Mutating a minibinder against a universal stress protein

The starting design was a 69-residue minibinder that lay against its target, a universal stress protein from Betaproteobacteria, using one helix, several strands and the loops between them. All structures and outcomes described here are model-based predictions, and none has been tested experimentally.

The target sequence: MTTSNDIQVGRKLLRILVPINANEDSRWGIQYALRRHREGAQVEVILLNVGEPITQWEVLRFRTEREIAQFQADSAQAFIDEATGLLAAANIPCRGLFRQGELVFSILDTAEEADCDEIAMPLPNMGLSSIFSRDIVAAVGRQQRDVPVVAVNCDGIADGVDVN

The starting binder: MKLRKYRFGNVYIYQLEFPASEPLSKDEQDRVLEEFMKEQGIDPERVLDAKFRKHDDYYILELFVLAEQ

The binder's helix ran along target residues Q56 to E58, and the following loop reached the target's V59, F62 and R63. The binder's third and fourth strands covered the target's E52, I54, F71 and I131, while its first strand rested on A78 and F79. Each candidate was made from the best design so far, the incumbent, and compared with it. Mutations always refer to the binder.

The first candidate was V11F, at a second-strand valine that only grazed the target's F71. Following this mutation, predicted binding was essentially unaltered, and the starting design remained the incumbent. The phenylalanine packed against the target's F71 and S75, but the binder's V47 lost its contact with the target's V59, which may have offset the gain.

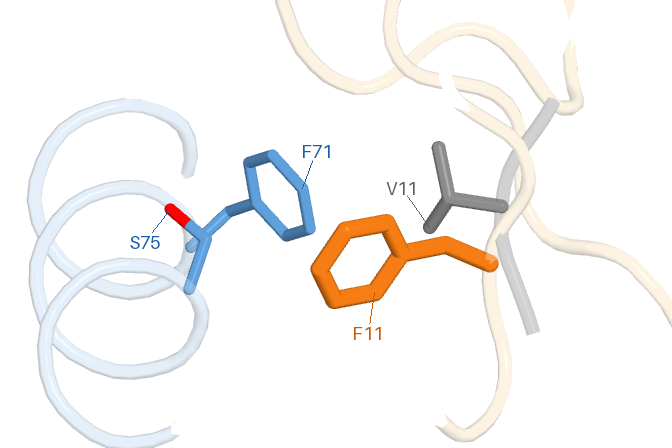
V11F beside the target's F71 and S75, with the old side chain in gray, the new one in orange and target residues in blue. In every panel, a dashed line is a polar contact in that particular model; a bond that most other predictions lack is treated as absent in the text.

Next came E17S, on the same strand, where the glutamate had no steady contact with the target. The mutation was predicted to leave binding about the same and was not kept. The serine just brushed the target's S129, and the binder's K26 picked up packing against the target's T55. Neither apparently counted for much.

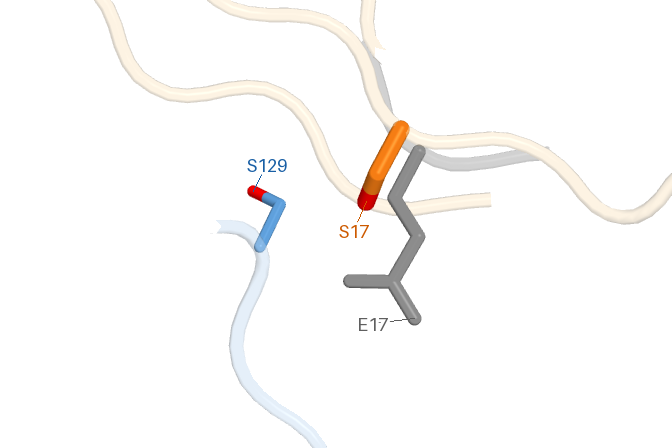
E17S and the target's S129.

L48K replaced a third-strand leucine that packed against the target's F71. What it produced was far weaker predicted binding, and it was discarded. The binder could no longer be placed on the target with confidence, so there were no new contacts to read. A plausible reason is that a charged, flexible lysine was a poor substitute for a hydrophobic side chain against an aromatic ring.

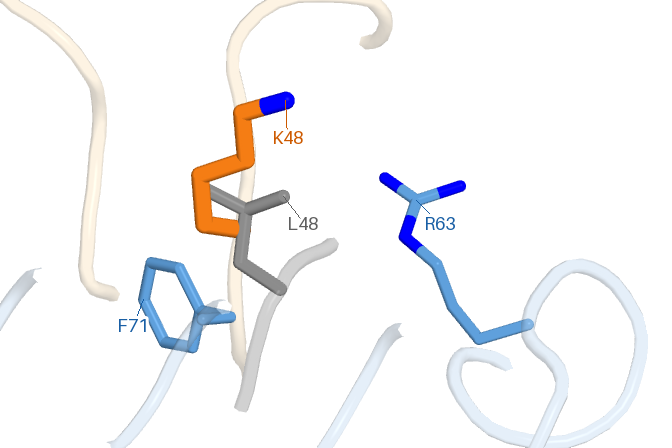
L48K with the target's R63 and F71.

The next candidate combined Y6R and E45R. Y6, on the first strand, lightly touched the target's A22 and N23. E45, in the loop after the helix, packed on the target's F62 and hydrogen-bonded to R63 through its backbone. When introduced together, the mutations improved predicted binding, and this became the incumbent.

R6 hydrogen-bonded to the backbone of the target's A22, both packed on and hydrogen-bonded to N23, and formed a salt bridge with E24. R45 kept the glutamate's contacts. Elsewhere, the binder's R4 also paired with the target's E24, and its K26 packed on T55. Arginine's reach and hydrogen-bond donors suit such a polar, acidic patch, but neither mutation was tried alone, so the credit belongs to the pair.

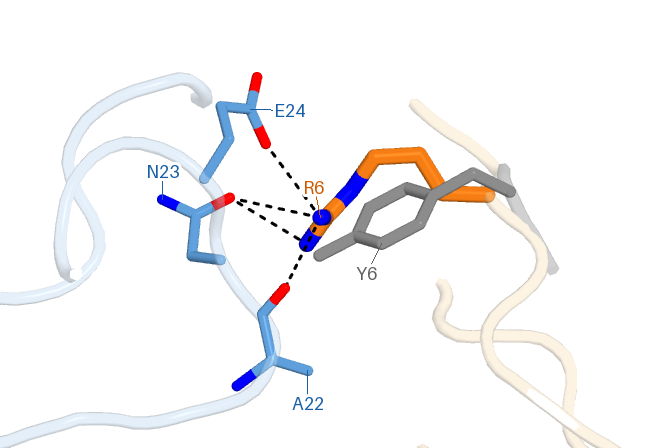
Y6R with the target's A22, N23 and E24.

K26D reversed the charge of a helix residue that by now both packed on and hydrogen-bonded to the target's T55. With the incumbent as the baseline, it raised predicted affinity and was carried forward. The aspartate made only glancing contact with T55, while the binder's distant Y58 gained packing on the target's G127. The contacts do not readily explain the improvement, though shedding the lysine may have mattered more than acquiring the aspartate.

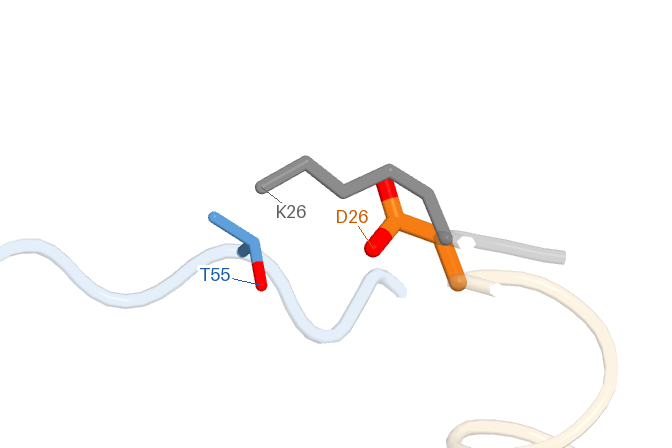
K26D and the target's T55.

One helical turn along, D30I replaced an aspartate that packed against the target's Q56, W57 and E58 and hydrogen-bonded to the backbone of W57 and E58. Following this mutation, predicted binding was reduced, and the incumbent stayed. The isoleucine retained only the packing on E58.

The surroundings shifted too. The binder's L33 and E34 came off the target's E58, its L33 and M37 settled on V59, and its V47 lost a backbone hydrogen bond to R63 while gaining contact with L60. Exposed backbone amides need polar partners, which isoleucine cannot supply, and the added hydrophobic packing probably did not repay that loss.

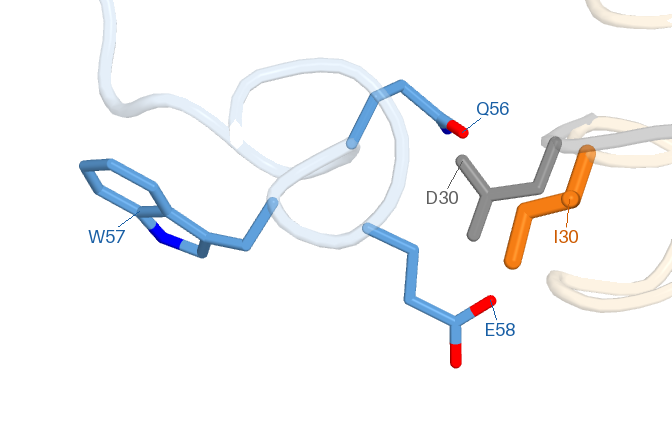
D30I with the target's Q56, W57 and E58.

A50V enlarged a third-strand alanine that scarcely reached the target's I54, Q56 and V59. It was predicted to strengthen binding and joined the incumbent. The valine packed against all three, which suggests that it filled a largely hydrophobic space that alanine had left open. The binder's R6 showed its salt bridge to the target's E24 again, while its K51 lost packing and a backbone hydrogen bond with the target's E52.

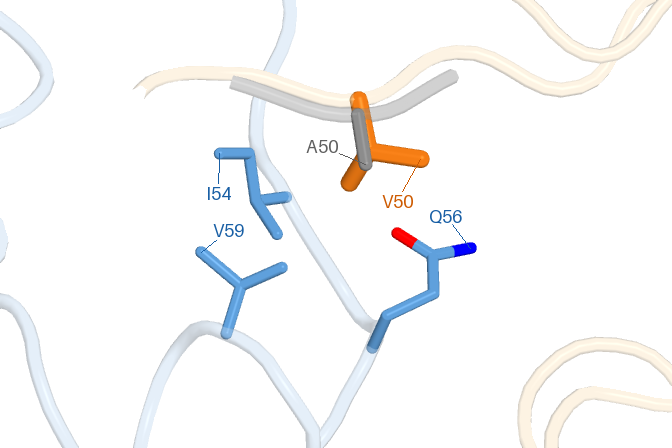
A50V with the target's I54, Q56 and V59.

E62Q swapped an acid for an amide on the fourth strand, where the glutamate was only just in touch with the target's A22 and I131. The result was tighter predicted binding and a new incumbent. The glutamine hydrogen-bonded to the target's N23 and packed on I131. An amide can donate as well as accept hydrogen bonds, and is less costly to bury than a carboxylate, which likely suited this spot.

Nearby, the binder's E17 gained a hydrogen bond to the target's S129 and left L128, while its K51 gained a salt bridge with E52 and packing on I131. The binder's R4 lost a hydrogen bond to the target's N23, and R6 lost its salt bridge with E24.

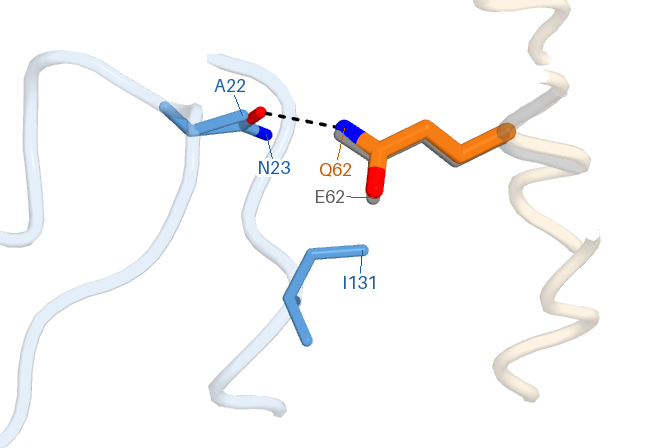
E62Q with the target's A22, N23 and I131.

A20Q changed a loop alanine that had no consistent contact with the target. When introduced, it had no appreciable effect on predicted binding and was set aside. The glutamine found no steady partner either, presumably because the position lay too far from the target.

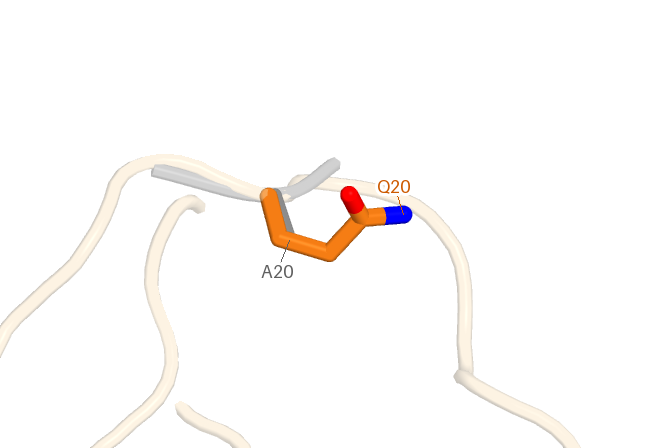
A20Q, with no target residue close enough to be drawn.

F8H altered the first-strand phenylalanine that rested on the target's A78 and F79. It kept predicted affinity near the incumbent's level and was not adopted. The histidine still packed on F79 and traded the A78 contact for a hydrogen bond to the target's E82, while the binder's K51 lost its salt bridge with E52. A smaller, more polar ring seemed to be an even exchange.

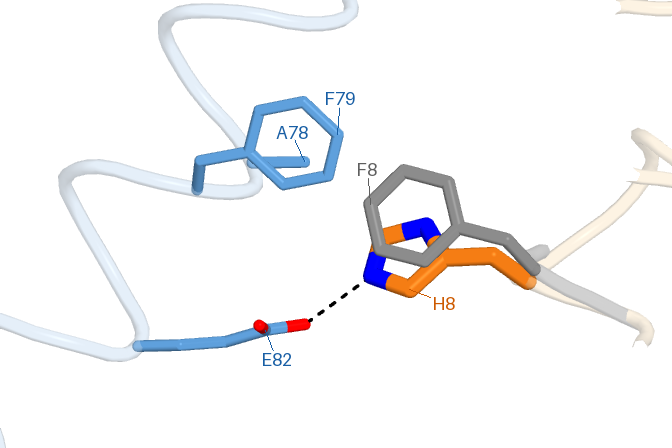
F8H with the target's A78, F79 and E82.

D57G removed the side chain from a loop residue with no lasting target contact. Afterwards, predicted binding was much as before, and the incumbent stood. The glycine made no steady contact either. The binder's K51 lost its salt bridge with the target's E52 and its I60 came off S130, suggesting that neither contact was essential.

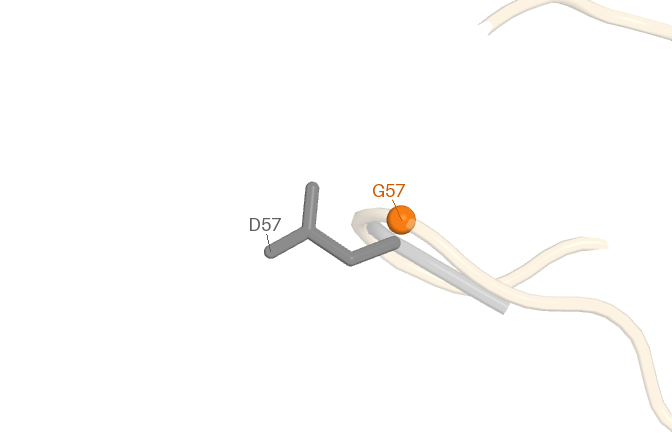
D57G, with no target residue near enough to show.

Another candidate paired E34K with K51Q. On the helix, E34 packed against the target's E58 despite their like charges. On the third strand, K51 formed a salt bridge with the target's E52 and packed on I131. The pair was predicted to leave binding about unchanged and was not kept. K34 still packed on E58 but formed no salt bridge, while Q51 hydrogen-bonded to E52 and stayed on I131. Relieving a repulsion may have balanced weakening an attraction, or both changes may have mattered little.

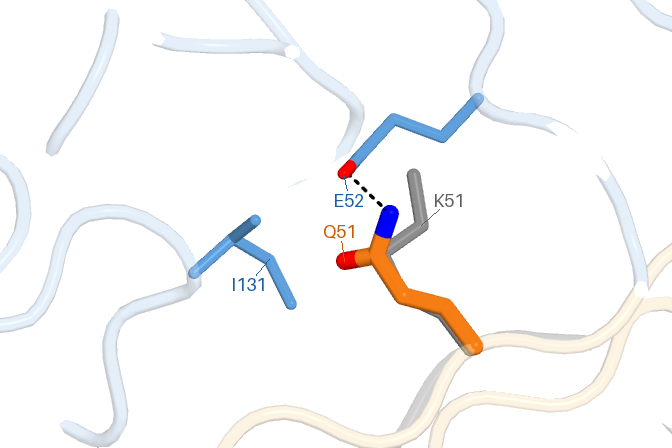
K51Q with the target's E52 and I131.

D26A and D49N were also tried together. D26 sat at the limit of contact with the target's T55, whereas the third-strand D49 packed on F71 and Q72 and hydrogen-bonded to Q72. They produced essentially unaltered predicted binding, so the incumbent remained.

A26 had no steady contact, and N49 kept the packing on F71 and the hydrogen bond to Q72. The binder's K51 gained packing on the target's E52, and its F64 lost contact with A22. Unless the two mutations cancelled out, neither negative charge was needed, which fits the idea that the earlier gain at position 26 came from removing lysine.

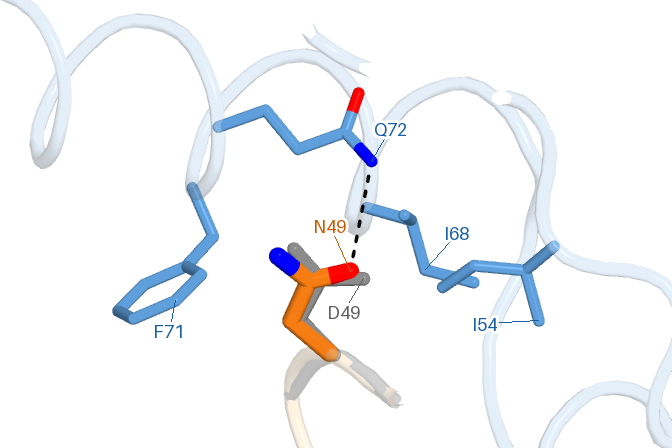
D49N with the target's I54, I68, F71 and Q72.

D30N returned to the helix aspartate that packed along the target's Q56 to E58 and hydrogen-bonded to the backbone there. When introduced, it made little difference to predicted binding and was not carried forward. The asparagine reproduced the packing and the hydrogen bonds to W57 and E58. Set beside D30I, this suggests that the position needed a short hydrogen-bond acceptor, with or without a charge.

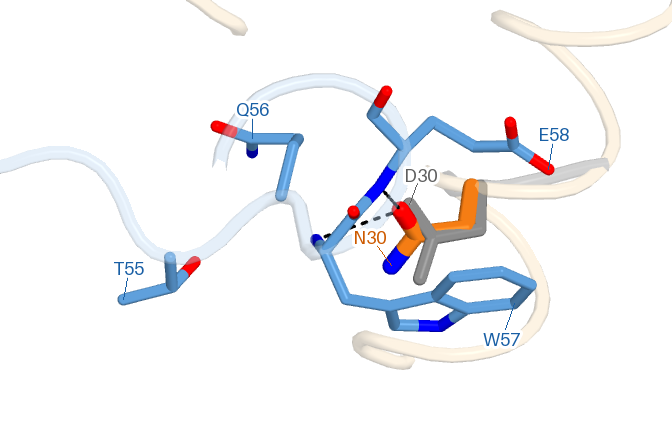
D30N with the target's T55, Q56, W57 and E58.

V50M lengthened the valine that packed against the target's I54, Q56 and V59. Predicted affinity stayed around the incumbent's baseline, and valine was retained. Methionine touched the same residues, but the binder's D30 lost its packing on the target's Q56 and W57 and its hydrogen bond to the E58 backbone. The site apparently rewarded growth beyond alanine but offered nothing further beyond valine.

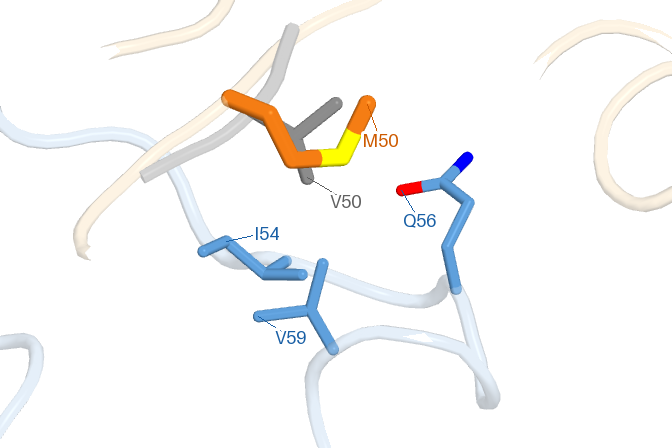
V50M with the target's I54, Q56 and V59.

L48V shortened the leucine lying against the target's F71. Following this mutation, predicted binding was about the same, and the incumbent held. Valine still packed on F71. The binder's L66 gained contact with that ring as its V11 and D49 lost theirs, and its K51 lost the salt bridge with the target's E52. Given the result with lysine, hydrophobic character seemed to matter more here than exact size.

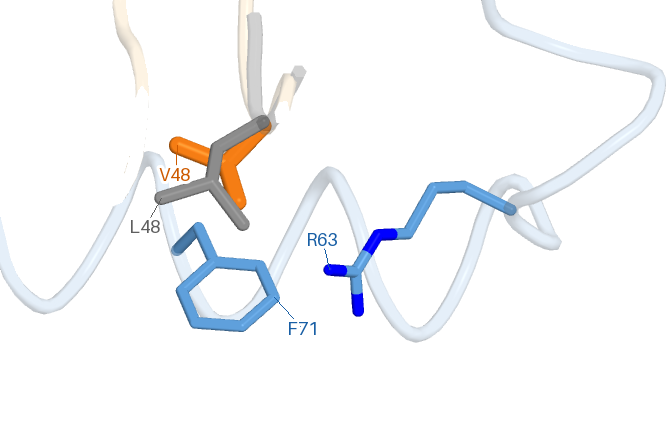
L48V with the target's R63 and F71.

The best design overall carried Y6R, K26D, E45R, A50V and E62Q. It was predicted to bind far better than the starting design, with a confidently modelled interface.

Its sequence: MKLRKRRFGNVYIYQLEFPASEPLSDDEQDRVLEEFMKEQGIDPRRVLDVKFRKHDDYYILQLFVLAEQ

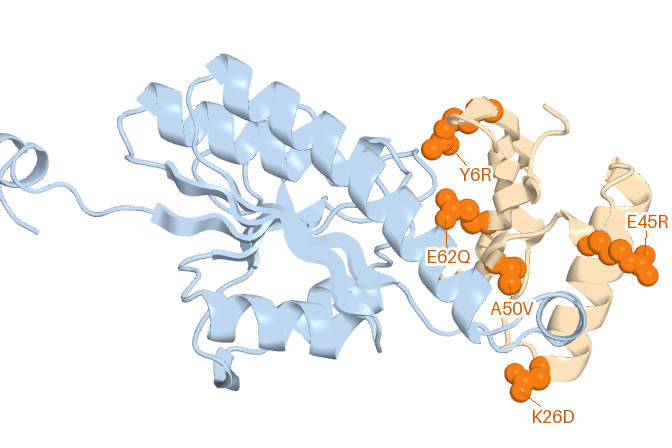
The final complex, with the target in pale blue, the binder in pale orange and the side chains that differ from the start as orange spheres.

For this target, the predictions favored hydrophobic side chains at two third-strand positions: leucine or valine at binder position 48, against the target's F71, and valine or methionine at 50, against I54, Q56 and V59. They favored aspartate or asparagine at binder position 30 to hydrogen-bond with the backbone of the target's W57 and E58, and glutamine over glutamate at 62, between the target's N23 and I131. Arginines at binder positions 6 and 45 were favored as a pair, near the target's A22 and F62 respectively, and either phenylalanine or histidine served at position 8, on the target's F79.

The predictions argued against lysine at binder position 48 above all, and also against isoleucine at 30 and lysine at 26. They showed no benefit from the changes tried at the out-of-reach loop positions 20 and 57, or from adding bulk at 11.